Researcher: The target is the iron-sulfur cluster assembly protein CyaY from Colwellia psychrerythraea.

Target sequence: MNDSQYNLIAEALLLAIEEAIEDSGVDIDYEGVGGLLTLTFKNNSKVIINKQAPLHEIWVATKFNGHHFVLNNDSWTDKRSGEEFWQFLSNAVSTQAETELTLSAQ

Starting minibinder: MSLKEEFGRFVRIILLILEELKDLENPKKFVKDHIESYGEYYEENGGKDLREGLEEFKEELKEENEEAAEGVEEYLNR

Predicted complex (target, then binder):
């Protein structure tokens, strides 16, 4: 994967997250600037998703930990746990939004 | 973008995250883990003066988040 391919796929992921949040109907604010997407929940906690372009990775910071995702066979997976991105994000967002959510690529 | 500029951007992103996630449970572990990941990349790609850059980052962090600065110190003493 070259840098241009990474950027297209990573930007598509950030947009898909915004769309999934909108489709959820839950009151979660989002703001994207410069390859960094911030989710803010009603309890004022945040989740930050950012591009790590030099590494061709997507990083997620939650209230609890940081997670580093790599693209494997068209799926973003956590380098340490092997967990799939949308499953991970659904769990993290549900925890911090204090309500059960399932987020997926549209 | 040069490796030095990439390191500067990495530092800025960590500072922004720490400012936004004031309720982060373990800033020390968070910072150490991220430096381990990025530092490995930086050195493997011919980066130099990583220790000096991290000492400067540590001093900046001390003004904002002492526990996060301890994460840099712990990495430097590994």
């Amino acid at each position: 994967m070259n840098d241009s391919q990474y950027n297209l796929i990573a930007e598509a992921l950030l947009l898909a997250i915004e769309e999934a949040i909108e489709d959820s109907g839950v009151d979660i604010d989002y703001e994207g600037v410069g390859g960094l997407l911030t989710l803010t929940f009603k309890n004022n906690s945040k989740v930050i998703i950012n591009k790590q372009a030099p590494l061709h990775e997507i990083w997620v910071a939650t209230k609890f930990n940081g997670h580093h995702f790599v693209l494997n066979n068209d799926s973003w997976t956590d380098k340490r746990s092997g967990e799939e991105f949308w499953q991970f994000l659904s769990n993290a967002v549900s925890t911090q939004a204090e309500t059960e959510l399932t987020l997926s690529a549209q | 973008m040069s490796l030095k500029e990439e390191f500067g951007r990495f530092v800025r992103i960590i500072l922004l995250i720490l400012e936004e996630l004031k309720d982060l449970e373990n800033p020390k572990k968070f910072v150490k883990d991220h430096i381990e990941s990025y530092g490995e990349y930086y050195e493997e790609n011919g980066g130099k003066d990583l220790r000096e850059g991290l000492e400067e980052f540590k001093e900046e962090l001390k003004e904002e988040n002492e526990e996060a600065a301890e994460g840099v110190e712990e990495y430097l003493n590994r």

Modeller: All structures and outcomes here are computed predictions, not measurements, and real binding may differ.

Researcher: What does Leu24Met do in the binder's loop?

Modeller: Predicted binding is essentially unchanged, so the starting design stays. Leu24 only grazes the target's loop from Thr62 to Asn65, and methionine brushes just Thr62 and Lys63. Binder Leu21 gains contact with target Lys46, to no evident benefit.

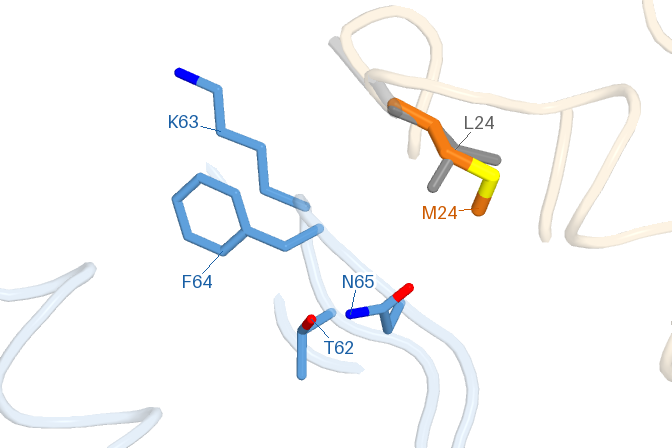
Leu24Met beside target Thr62 to Asn65, with the old side chain gray, the new one orange and target residues blue. The close-ups each come from a single predicted structure, whose polar contacts are dashed; only those that persist from model to model count as bonds in the text.

Researcher: And Leu24Met together with His34Asn, in the second helix?

Modeller: The pair slightly outperforms the start in silico and becomes the best design so far. Asn34 keeps histidine's contact with target Trp59 and its hydrogen bond to target His68, but no longer meets Gly66. Since Leu24Met alone is neutral, the gain probably involves asparagine, whose smaller polar side chain may fit more easily.

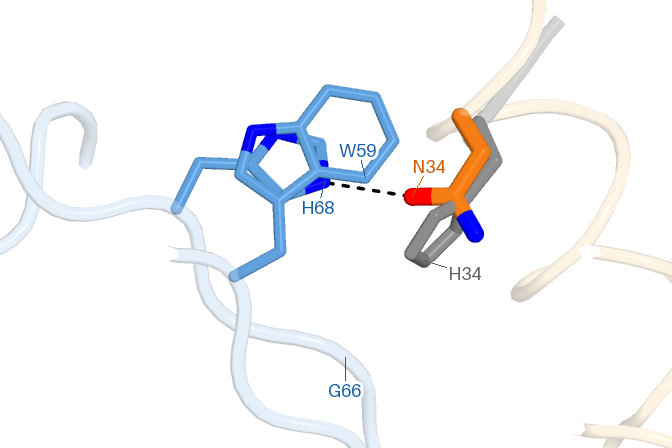
His34Asn with target Trp59, Gly66 and His68.

Researcher: What about adding Glu6Tyr, Leu21Asp and Tyr41Trp?

Modeller: They are predicted to weaken binding greatly and are dropped. Beforehand, the binder's Glu6 and Tyr41, one on each helix, meet target Pro54, while its loop residue Leu21 rests against target Lys46, Ile48, Ala61 and Thr62. The variant cannot be placed reliably. A carboxylate on that largely nonpolar patch could be costly, but either bulky aromatic might also be responsible.

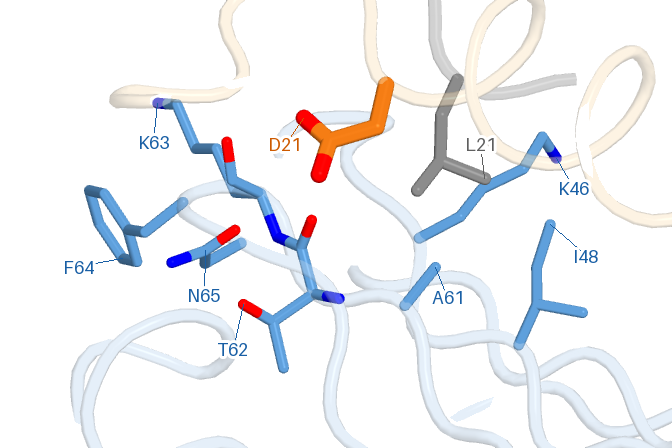
Leu21Asp with target Lys46, Ile48 and Ala61 to Asn65.

Researcher: How do Glu20Leu in the first helix and Lys28Arg in the second fare?

Modeller: They roughly match the best design so far in silico and are not kept. Leu20 retains contact with target Ile48 but cannot form glutamate's salt bridge to Lys46. Binder position 28 has no steady partner either way. Elsewhere, target Arg80 loses both its salt bridge with binder Asp33 and its like-charge neighbour, binder Lys29, so losses and gains may cancel.

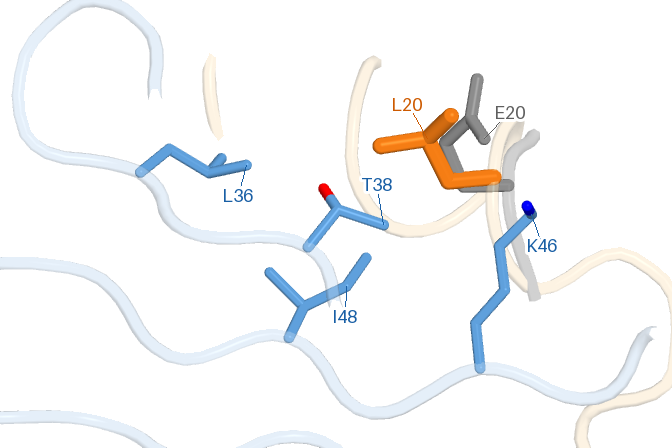
Glu20Leu with target Leu36, Thr38, Lys46 and Ile48.

Researcher: What happens with Ser37Tyr and Tyr41Val, both in the second helix?

Modeller: This design underperforms badly in silico and is discarded. Ser37 sits against target Trp59 and hydrogen-bonds to His68; tyrosine instead bonds to target Glu57 and lies along His68, Lys79 and Arg80. Val41 keeps target Leu55 but loses Pro54. Contacts also shift in the binder's first helix and loop, suggesting a disturbed overall fit, though neither substitution is isolated.

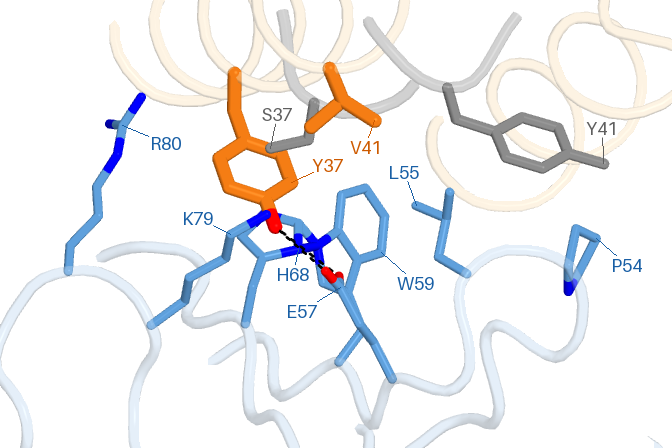
Ser37Tyr and Tyr41Val with target Pro54, Leu55, Glu57, Trp59, His68, Lys79 and Arg80.

Researcher: And the loop substitutions Asp23Lys and Met24Gln?

Modeller: Binding is predicted to weaken sharply, so neither stays. Asp23 lies against target Lys63, and Met24 skims Thr62 and Lys63; afterwards, no dependable bound arrangement emerges. Putting lysine beside the target's lysine may cause repulsion, although glutamine could contribute too.

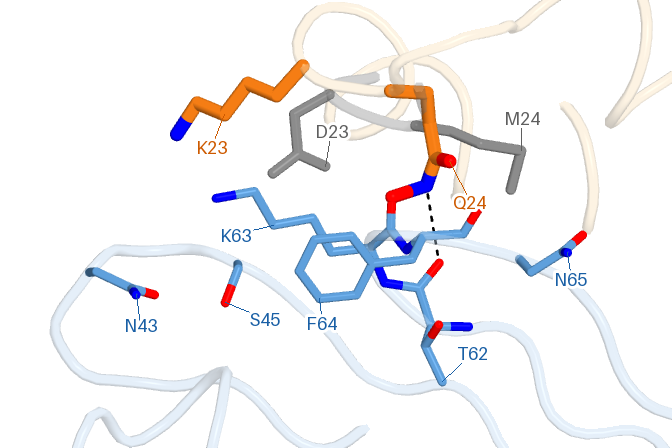
Asp23Lys and Met24Gln with target Asn43, Ser45 and Thr62 to Asn65.

Researcher: What does a round with Asp23Thr and Lys29Glu give?

Modeller: It slightly underperforms in silico and is set aside. Thr23 makes less contact with target Lys63 than aspartate does. In the second helix, Glu29 removes a positive charge near target Arg80 and brushes Asn65, while binder Asn26 and Phe30 gain hydrogen bonds to the target's loop. Much of that looks helpful, so the contacts do not readily explain the decline.

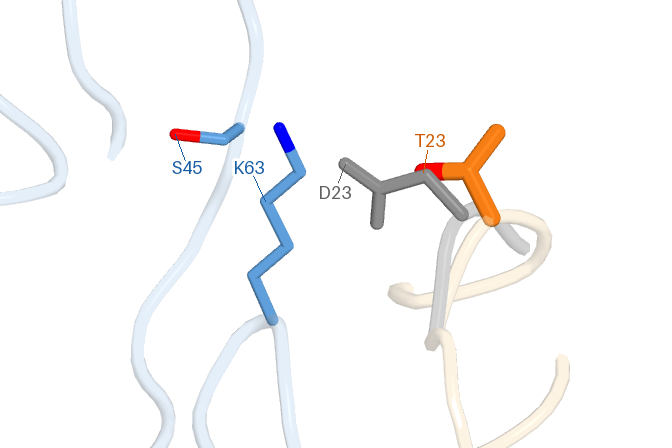
Asp23Thr with target Ser45 and Lys63.

Researcher: How about Leu21Ile with Tyr38Phe?

Modeller: Together they are predicted to strengthen binding, and both carry forward. Ile21 keeps target Ile48, Ala61 and Thr62 while losing Lys46. In the second helix, Phe38 grazes target Leu55, as tyrosine does, and now Trp59 too. Binder Ile17 also gains contact with target Ala61. Different branching and the loss of a hydroxyl may suit these nonpolar surfaces, but the credit cannot be divided.

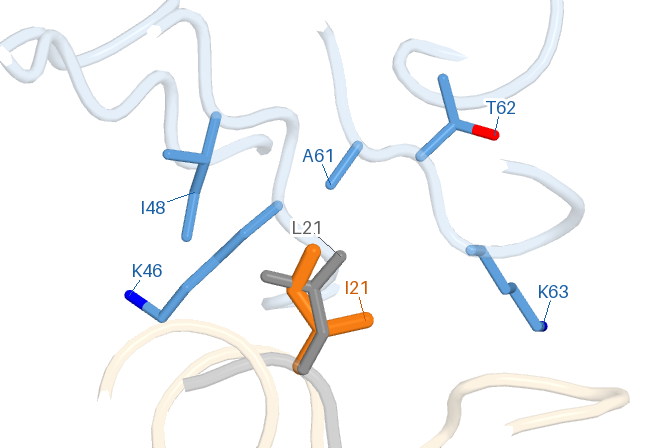
Leu21Ile with target Lys46, Ile48 and Ala61 to Lys63.

Researcher: What comes of Lys29Glu, Ser37Ala and Asp49Asn?

Modeller: The trio narrowly outperforms the best design so far in silico and is kept. Glu29 has no steady partner but removes the like charge near target Arg80. Ala37 stays against target Trp59 without serine's hydrogen bond to His68, so that bond appears dispensable. Binder loop position 49 makes no lasting contact in either form. Charge relief may help, but Lys29Glu also appears in an earlier losing pair.

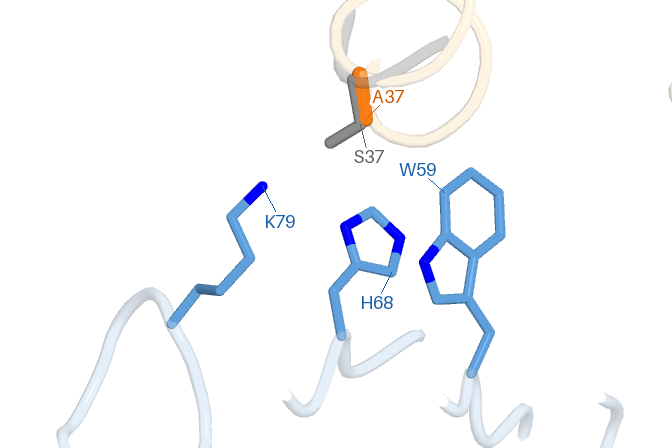
Ser37Ala with target Trp59, His68 and Lys79.

Researcher: And Ile17Val, Ile21Tyr and Phe38Leu?

Modeller: A large loss of binding is predicted, and all three are dropped. Binder Ile17, in the first helix, and Ile21 share target Ile48 and Ala61, while Phe38 lightly meets target Leu55 and Trp59. The variant has no trustworthy placement. Shrinking one isoleucine while enlarging the other may spoil their joint fit, though losing the ring at 38 could matter.

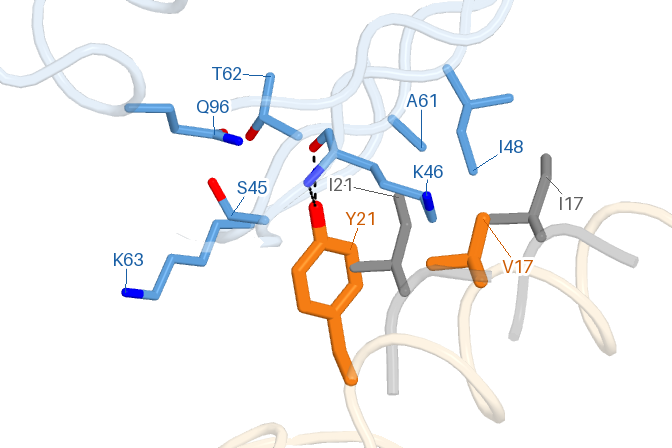
Ile21Tyr and Ile17Val with target residues including Lys46, Ile48, Ala61 and Thr62.

Researcher: What does Glu6Gln do alone?

Modeller: It makes no appreciable difference in silico, so glutamate stays. Both side chains rest against target Pro54, suggesting that this first-helix contact does not need a charge.

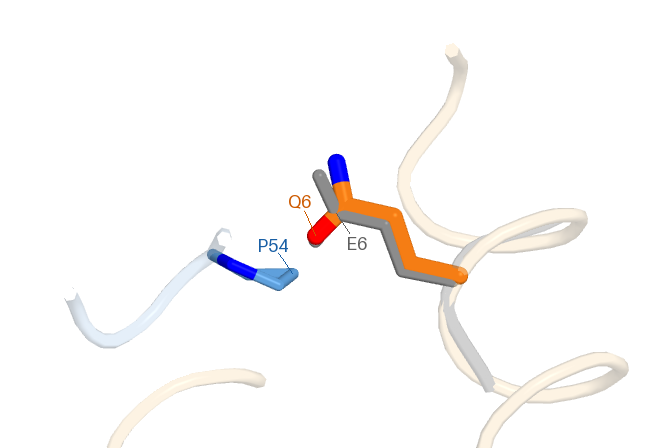
Glu6Gln with target Pro54.

Researcher: What about Ile13Val, Ile21Tyr and Met24Val?

Modeller: That combination heavily underperforms in silico and is not retained. Binder Ile13 only skims target Asn50 and Gln52, and Met24 is similarly peripheral, whereas Ile21 sits against target Lys46, Ile48, Ala61 and Thr62. The new complex is too uncertain to describe. Both rounds containing Ile21Tyr fare poorly, hinting that tyrosine is too bulky here, though it is never tested alone.

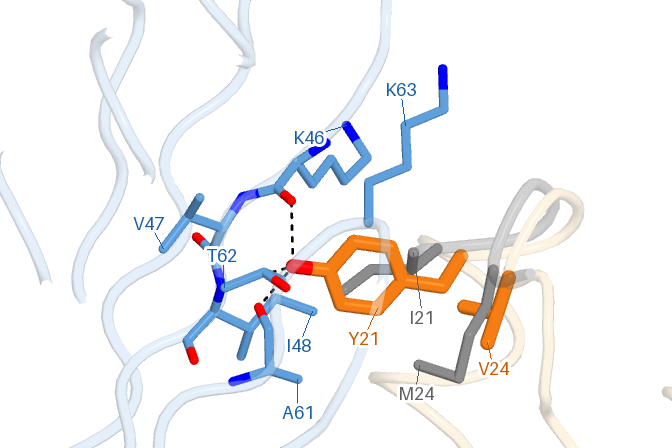
Ile21Tyr and Met24Val with target Lys46 to Ile48 and Ala61 to Lys63.

Researcher: How does Ile14Thr, in the first helix, fare?

Modeller: It is predicted to strengthen binding slightly and joins the best design so far. Neither side chain steadily touches the target. Elsewhere, binder Asn26 gains hydrogen bonds to the backbone of target Phe64, while binder Leu16 and Asp23 lose contact with target Leu36 and Lys63, respectively. The benefit is presumably indirect, perhaps a small change in how the binder sits.

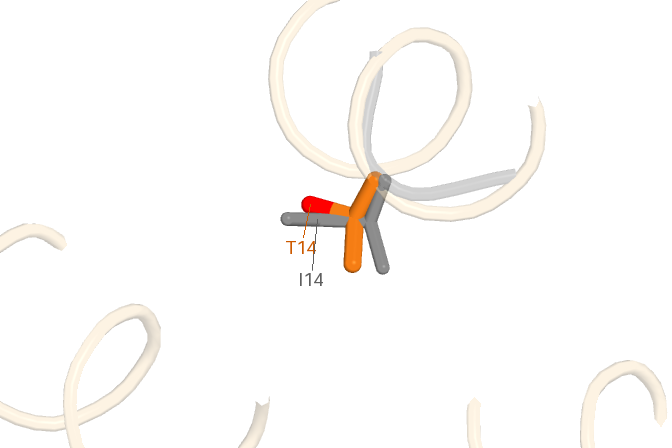
Ile14Thr, with no target residue near enough to draw.

Researcher: And Phe10Met with Asn26His?

Modeller: Predicted binding stays about level, so neither is adopted. In the first helix, Met10 meets target Trp59 as phenylalanine does. In the loop, His26 keeps the backbone pairing with target Phe64 and contact with Asn65, but loses asparagine's side-chain hydrogen bond. New contacts elsewhere, including binder Phe38 with target Pro54, may offset that loss.

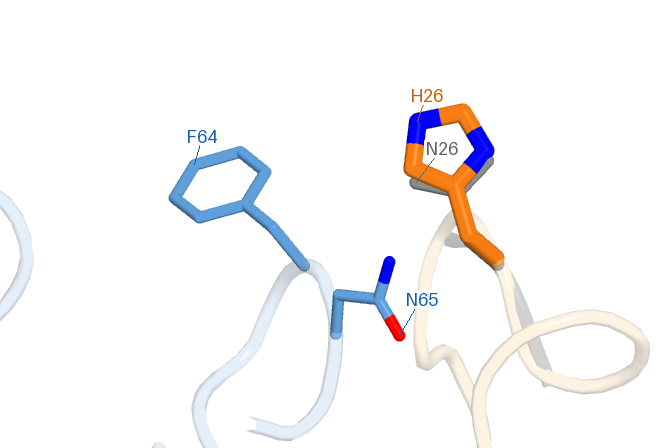
Asn26His with target Phe64 and Asn65.

Researcher: Which design is best overall?

Modeller: The one carrying Ile14Thr, Leu21Ile, Leu24Met, Lys29Glu, His34Asn, Ser37Ala, Tyr38Phe and Asp49Asn. It far outperforms the start in silico, with a confidently predicted interface.

Its sequence: MSLKEEFGRFVRITLLILEEIKDMENPKEFVKDNIEAFGEYYEENGGKNLREGLEEFKEELKEENEEAAEGVEEYLNR

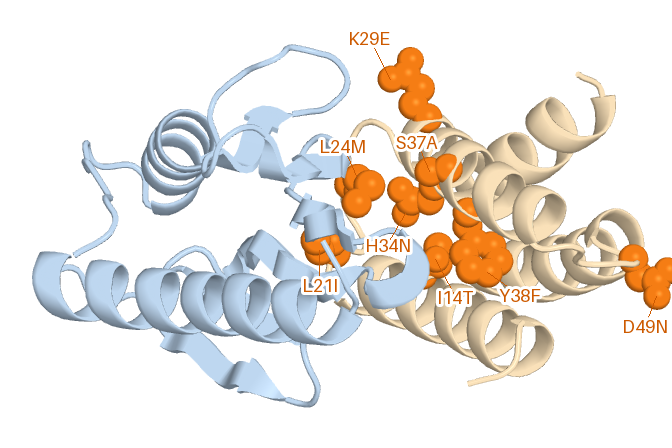
The final complex, with the target pale blue, the binder pale orange and side chains that differ from the start as orange spheres.

Researcher: What does this target want from a binder?

Modeller: The predictions favor a nonpolar centre. Binder Ile17 and Ile21 cover target Ile48 and Ala61, with binder Phe30 alongside. Binder Phe10 and the small Ala37 meet target Trp59, and the aromatic Tyr41 covers target Pro54 and Leu55.

Around that centre, they favor polar partners: a compact Asn34 bonding to target His68, the backbone of binder Glu25 and Asn26 pairing with target Lys63 and Phe64, and acids facing the target's positive charges. Binder Glu20 bridges to target Lys46, and binder Asp33 and Glu36 to target Arg80.

They disfavor binders with aspartate or tyrosine at 21, lysine at 23, or a bulky 37 paired with a small 41, though each of these warnings comes from substitutions made in combination.